User: The target is a predicted HicB-family nuclease of the RNase H fold from Acidaminococcaceae, possibly a single domain.

Target sequence: MKDINFYMNLDYPYEITPEEDSGYHAEIPLLPGCIAHGETEEEALQYLNVAKCEWISGMLERHIPIPQPPYKVISVSHNWKRTGR

Starting nanobody, numbered sequentially: QVQLQESGGGLVQAGGSLRLSCAASGRTSRIYGMGWFRQAPGKEREFVATIWLRHGRTYYTDSVKGRFTISRDNAKNTVYLQMNSLKPDDTAVYYCAALNPGYANIGFPDGYDYWGQGTQVTVSS

Backbone model:
């Protein structure tokens, strides 16, 4: 059975973008609506991890299929993409 | 506190168009995003569309893509939902919702901090 731990260990690509005024917007495109905002990149990524957990939990509760990333779990994020968690 | 006021609901024939408005008042400087949910009788409130007020990025549920457009007027603290090619299945009470900065799952009602009272949209066949 695929539970919260299964999905939290998958490598979902994310995007982080500076806001016009201050702070950073972060989102996981494969999980539509999973978003965060922080005053620093690190804060935004911390909030994004919380949002990911809540997004996945909400879908599991509702029995809605959860998309998986197009490749296997990869623990390294900083050569070409950054990952949640 | 933030208050949300919807307007623009009504009765329309299938294939027609309707434009909803949601005006925010109060402590609006904290609002990060605004959007729309809808609820048909006997169903759960479902996500329709959300827009980020700072950079204008939009999100839609699949069933409304290409027919509905969400837009913003930040000077008026107002968002709009342009609904084209309306179908009887679009009949629902439409609720405006807003969220503070931090984190959210915008596809669920729990991700939103403020709610309007709702406006009825009825699409006749």
């Amino acid at each position: 059975m695929k539970d919260i731990n299964f999905y939290m260990n998958l490598d979902y690509p994310y995007e982080i973008t500076p806001e016009e005024d201050s702070g950073y917007h972060a989102e996981i495109p494969l999980l539509p609506g999973c978003i965060a905002h922080g005053e620093t990149e690190e804060e935004a990524l911390q909030y994004l991890n919380v949002a990911k957990c809540e997004w996945i939990s909400g879908m599991l509760e509702r029995h809605i299929p959860i998309p998986q990333p197009p490749y296997k779990v990869i623990s390294v994020s900083h050569n070409w993409k950054r990952t949640g968690r | 506190q933030v208050q949300l006021q919807e307007s623009g609901g009504g009765l329309v024939q299938a294939g027609g168009s309707l434009r909803l408005s949601c005006a925010a008042s109060g402590r609006t400087s904290r609002i990060y995003g605004m959007g729309w949910f809808r609820q048909a009788p006997g169903k759960e409130r479902e996500f329709v569309a959300t827009i980020w007020l700072r950079h204008g990025r939009t999100y839609y549920t699949d069933s409304v893509k290409g027919r509905f457009t969400i837009s913003r007027d930040n000077a008026k603290n107002t968002v709009y939902l342009q609904m084209n090619s309306l179908k009887p299945d679009d009949t629902a009470v439409y609720y405006c919702a807003a969220l503070n900065p931090g984190y959210a799952n915008i596809g669920f009602p729990d991700g939103y901090d403020y709610w309007g009272q709702g406006t009825q949209v009825t699409v006749s066949s």

Every structure and outcome here is a computer prediction, with nothing measured experimentally.

In the first round, what comes of changing the nanobody's glycine 102 to tyrosine and phenylalanine 108 to tyrosine?

Advisor: Predicted binding is about the same. Neither design settles into a reliable position on the target, so these CDR3 mutations have no contacts to compare. The starting sequence remains the baseline.

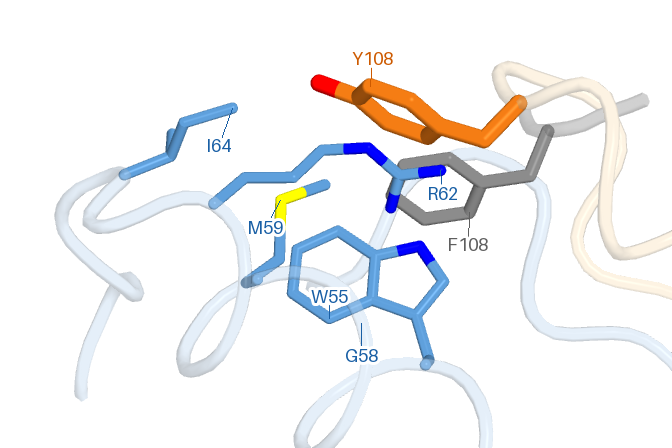
Phenylalanine 108 to tyrosine near target Trp55 and Arg62, with the old side chain gray, the new one orange and target residues blue. The close-ups each come from a single predicted structure, whose polar contacts are dashed; the description keeps to bonds found in a majority of the models.

User: What about arginine 30 to lysine with glycine 102 to proline?

Advisor: The pair is predicted to bind better and becomes the baseline. A defined complex appears, with Pro102 making a backbone hydrogen bond to target His37 and resting against Tyr47. Lys30, in CDR1, makes no consistent contact. Proline may stiffen CDR3 usefully, though this round cannot separate the mutations.

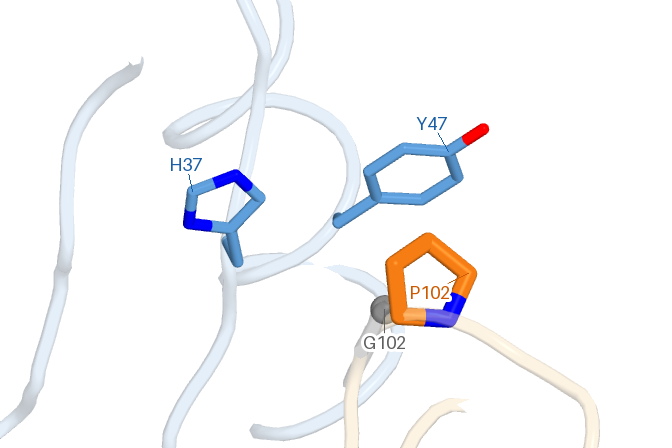
Glycine 102 to proline, with target His37 and Tyr47.

User: Next, proline 102 to valine and asparagine 105 to glutamine?

Advisor: Together they are predicted to diminish binding. Pro102 met target His37 and Tyr47, and Asn105 lay against Trp55, but now the placement is uncertain. Either mutation could be responsible, and neither is kept.

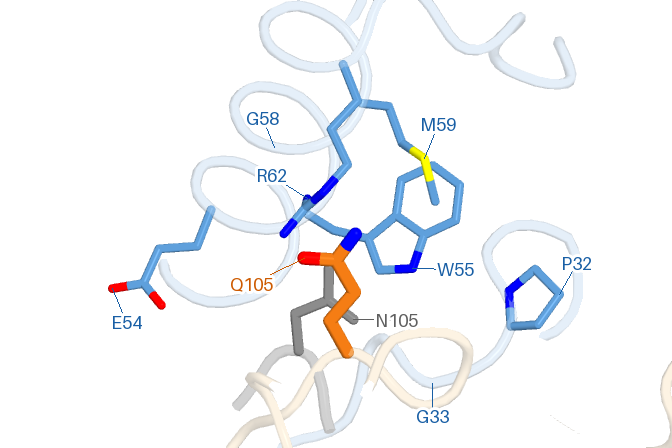
Asparagine 105 to glutamine, with target Glu54 and Trp55.

User: And proline 102 to leucine with phenylalanine 108 to tryptophan?

Advisor: This design is predicted to bind worse, so the baseline stands. Phe108 sat against target Gly58, Met59 and Arg62, and now no dependable complex forms. Losing proline's rigidity or adding tryptophan's bulk could explain it.

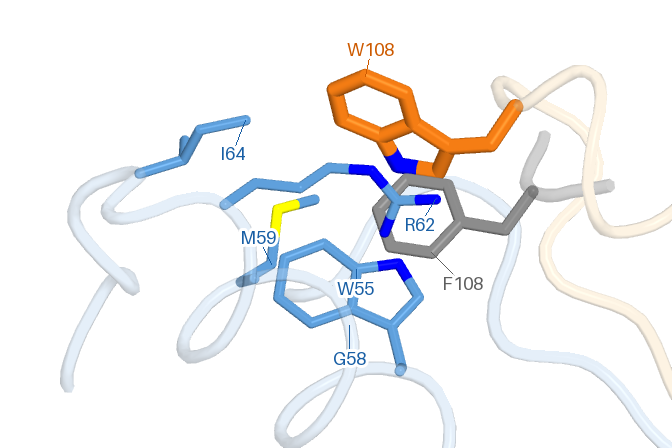
Phenylalanine 108 to tryptophan, with target Gly58, Met59 and Arg62.

User: How does tyrosine 103 to asparagine fare?

Advisor: It is predicted to bind more weakly and is dropped. The CDR3 tyrosine spans the target's strand residue Ala36 and helix residues Tyr47, Val50, Ala51 and Glu54. Asparagine reaches only Ala36 and Tyr47, and is probably too small and polar for this largely hydrophobic patch.

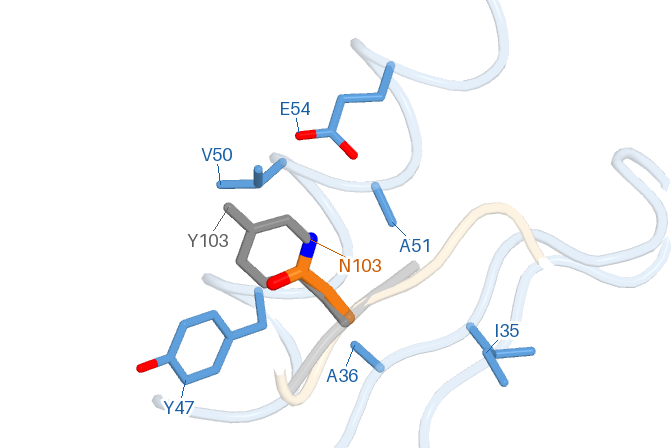
Tyrosine 103 to asparagine, with target Ala36, Tyr47 and Val50.

User: And tyrosine 103 to glutamate?

Advisor: Glutamate is also predicted to bind worse, and tyrosine stays. The ring's contacts give way to an uncertain placement, plausibly because a negative charge suits neither the hydrophobic patch nor the target's nearby Glu54.

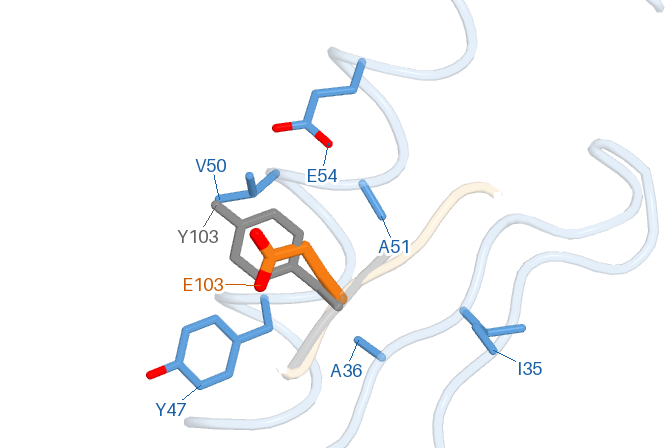
Tyrosine 103 to glutamate, with target Tyr47, Val50 and Glu54.

User: What does proline 102 to arginine do?

Advisor: It is predicted to diminish binding and is discarded. The arrangement that held proline against target His37 and Tyr47 is no longer reliable. A long, charged side chain may fit poorly, and it cannot restrain the backbone as proline does.

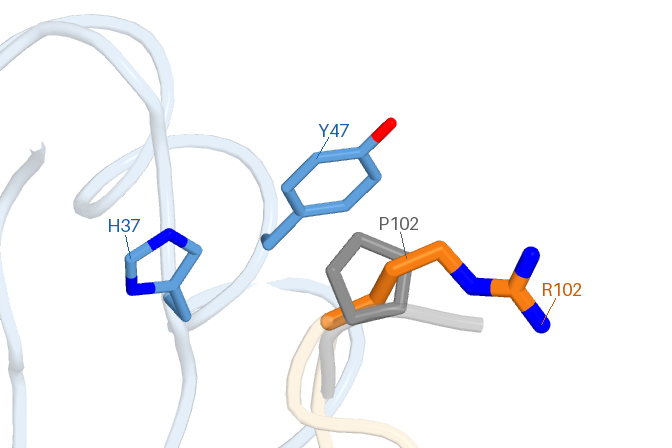
Proline 102 to arginine, with target His37 and Tyr47.

User: What about asparagine 105 to proline?

Advisor: This mutation is predicted to boost binding, giving a new baseline. Asparagine touched only target Trp55, while proline also meets Glu54. In CDR2, Arg54 gains hydrogen bonds to target His37 and the Ser22 backbone, and His55 gains one to His25. A stiffer CDR3 may seat the whole nanobody better.

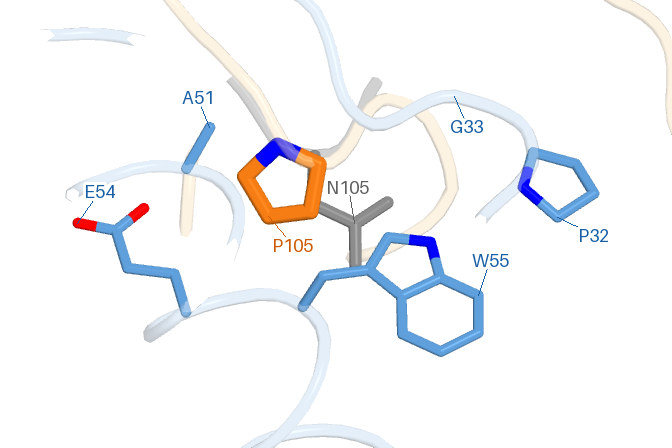
Asparagine 105 to proline, with target Glu54 and Trp55.

User: Now phenylalanine 108 to leucine?

Advisor: Leucine is predicted to bind more tightly and is carried forward. It keeps phenylalanine's contacts with target Trp55, Gly58 and Arg62 but loses Met59, and the nanobody's His55 loses its bond to target His25. Those losses don't explain the gain, though leucine may fit the helix surface more comfortably.

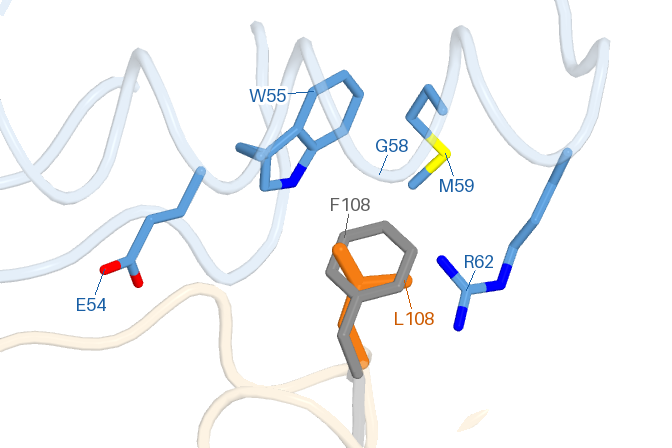
Phenylalanine 108 to leucine, with target Trp55, Gly58 and Arg62.

User: And isoleucine 106 to phenylalanine?

Advisor: The design is predicted to bind far worse, so isoleucine stays. Both CDR3 residues make a backbone hydrogen bond with target Gly33 and lie against Gly33 and Ile35. The nanobody's Tyr59 gains a hydrogen bond to target Glu27, while its Arg54 stops resting on His37. These shifts hardly account for so large a drop.

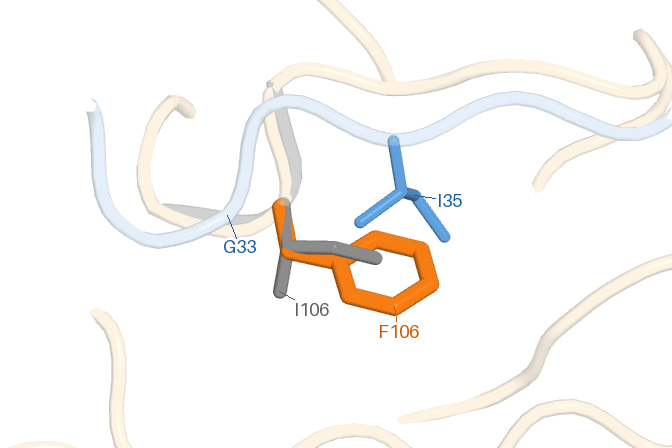
Isoleucine 106 to phenylalanine, with target Gly33 and Ile35.

User: What happens with proline 102 to glycine?

Advisor: It is predicted to bind far more weakly and is not kept. Proline's contacts with target His37 and Tyr47 are lost along with any defined placement. This reversal isolates proline's contribution, and like the other replacements it suggests that the loop needs the ring's constraint.

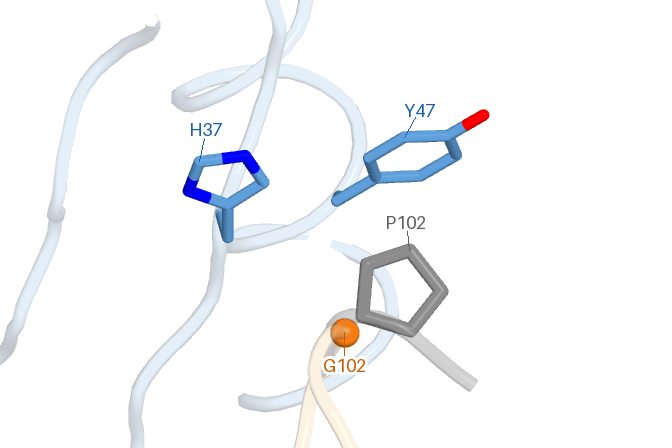
Proline 102 to glycine, with target His37 and Tyr47.

User: How about arginine 57 to serine with tyrosine 103 to phenylalanine?

Advisor: The pair is predicted to diminish binding sharply, leaving the baseline in place. Arg57, in CDR2, formed a salt bridge with target Glu19 and leaned on His25, while Tyr103 covered its hydrophobic patch. No reliable complex remains, and this round cannot apportion the loss.

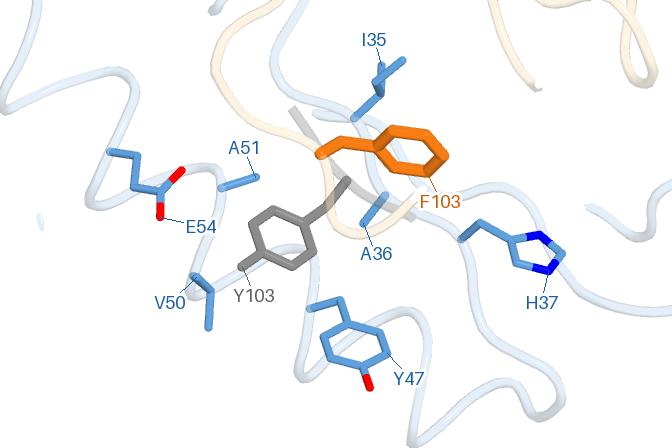
Tyrosine 103 to phenylalanine, with target Ala36, Tyr47 and Val50.

User: And tyrosine 103 to phenylalanine alone?

Advisor: That too is predicted to bind far worse and is dropped. Removing just the hydroxyl unsettles the complex in which tyrosine met target Ala36, Tyr47, Val50 and Ala51. Both ring and hydroxyl seem to matter, although no modelled hydrogen bond explains the hydroxyl's role.

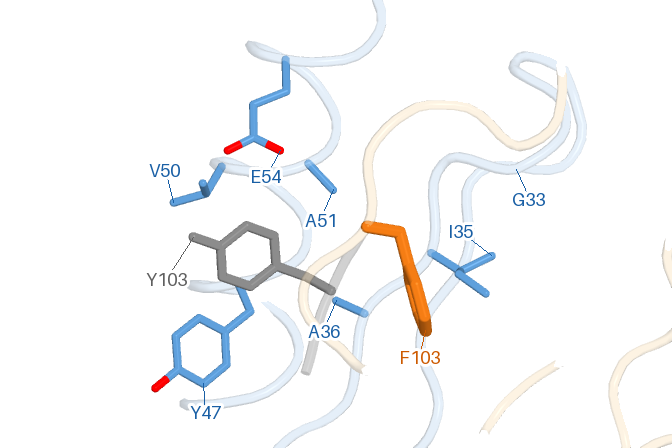
Tyrosine 103 to phenylalanine, with target Tyr47, Ala51 and Glu54.

User: What about arginine 54 to aspartate with aspartate 110 to tyrosine?

Advisor: This design is predicted to bind much more weakly, and the baseline holds. Arg54 had a salt bridge with target Asp21, hydrogen bonds with Ser22 and contact with His37, whereas aspartate only grazes His37. In CDR3, Tyr110 trades a salt bridge with target Arg62 for packing and hydrogen bonds to the backbone of Glu54 and Gly58. The nanobody's Leu108 also loses Gly58. The broken charge pairs are plausible causes, but neither is isolated.

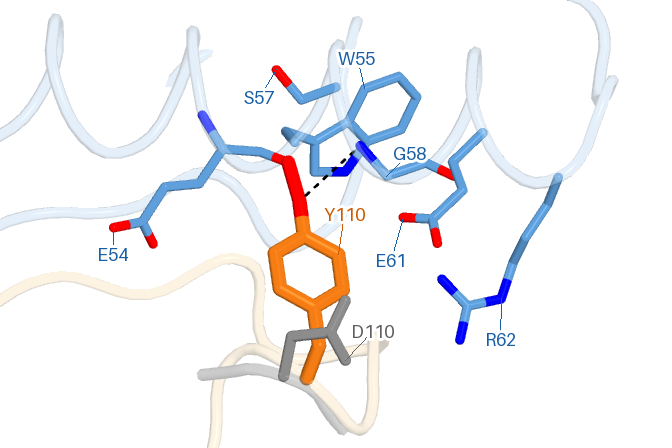
Aspartate 110 to tyrosine, with target Glu54, Gly58 and Arg62.

User: Next, glycine 107 to isoleucine and aspartate 110 to glutamate?

Advisor: These are predicted to boost binding, and both join the baseline. Glycine had no stable contact, but Ile107 nestles against target Pro32, Trp55 and Met59. Glu110, like aspartate, pairs with target Arg62 while close to the like-charged Glu61. The nanobody's Arg54 stops packing against His37. The new hydrophobic contact is the likelier cause, though it is not tested alone.

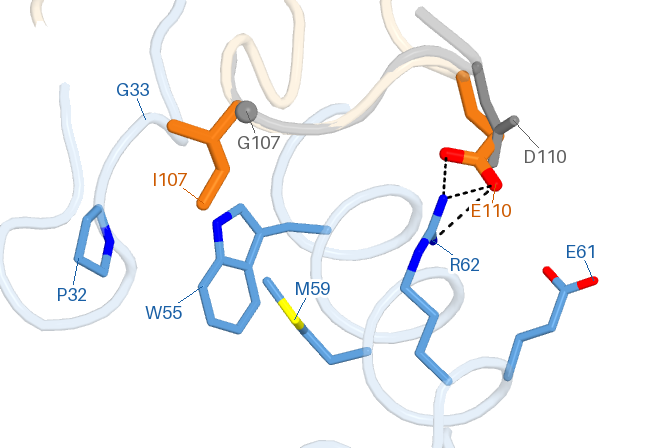
Glycine 107 to isoleucine and aspartate 110 to glutamate, with target Pro32, Trp55, Met59 and Arg62.

User: And leucine 99 to isoleucine?

Advisor: Isoleucine is predicted to bind better and is adopted. Neither CDR3 residue consistently touches the target, so the effect is presumably indirect. The nanobody's Arg54 swaps salt bridges with target Asp21 and Glu39 for one with Glu19, which Arg57 gives up. Arg54 also rests on His37 again, and the nanobody's His55 regains its bond to His25.

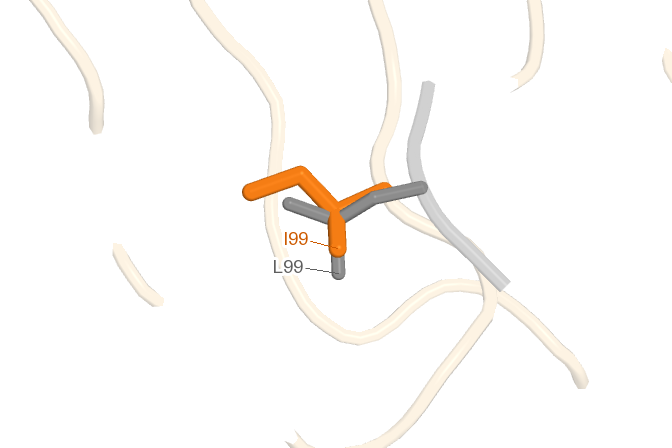
Leucine 99 to isoleucine, with no target residue close enough to draw.

User: What about tyrosine 59 to isoleucine with leucine 108 to isoleucine?

Advisor: The combination is predicted to bind worse and is set aside. Tyr59, in CDR2, lay against target Ile35, while its replacement merely brushes Gly33. Ile108 keeps target Arg62 but loses Trp55 and Gly58. Either loss of packing could be responsible.

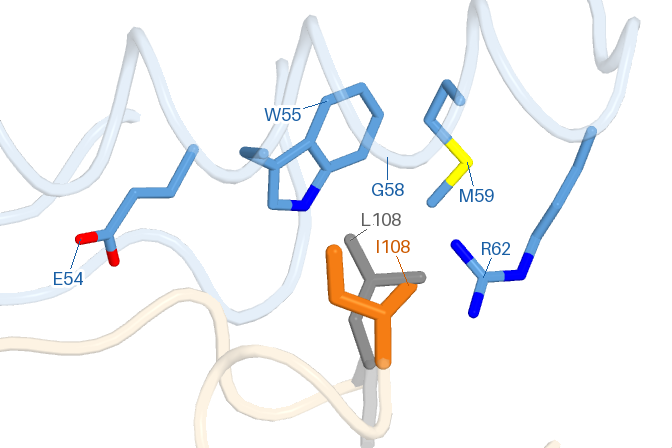
Leucine 108 to isoleucine, with target Trp55, Gly58 and Arg62.

User: Which design is best overall?

Advisor: The baseline carrying Lys30, Ile99, Pro102, Pro105, Ile107, Leu108 and Glu110 is predicted to bind far better than the start, with a confidently modelled interface.

Final sequence: QVQLQESGGGLVQAGGSLRLSCAASGRTSKIYGMGWFRQAPGKEREFVATIWLRHGRTYYTDSVKGRFTISRDNAKNTVYLQMNSLKPDDTAVYYCAAINPPYAPIILPEGYDYWGQGTQVTVSS

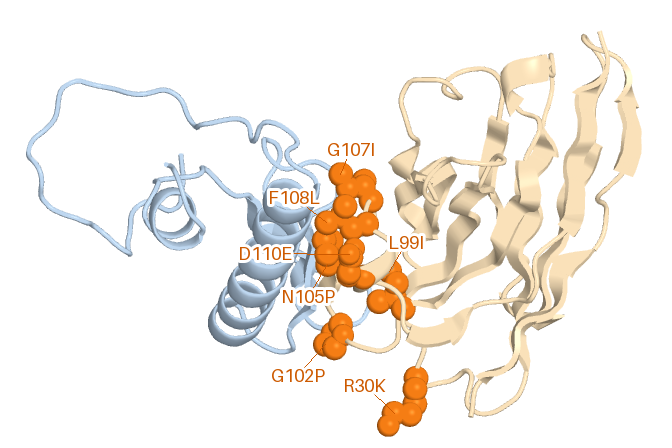
The final complex, with the target pale blue, the nanobody pale orange and side chains differing from the start as orange spheres.

User: What does this target want from a binder?

Advisor: The predictions favor a constrained CDR3 running along the target's strand, with nanobody Pro102, Ala104 and Ile106 making backbone hydrogen bonds to target His37, Ile35 and Gly33. They favor prolines at 102 and 105, and specifically tyrosine at 103 between the target's strand and helix. Aliphatic side chains at 107 and 108 suit the surface around target Trp55, an acid at 110 complements Arg62, and isoleucine at 99 seems to help indirectly.

In CDR2, the favored design points Arg54 toward the target's acidic loop at Glu19, hydrogen bonds His55 and Arg57 to target His25, and lays aromatic Trp52 and Tyr59 on target Ile35.

The predictions discourage replacing the nanobody's Pro102 or Tyr103, or putting phenylalanine at 106. Less certainly, since those mutations came paired, they argue against removing the charges at 54 and 110 or placing isoleucine at 59 and 108.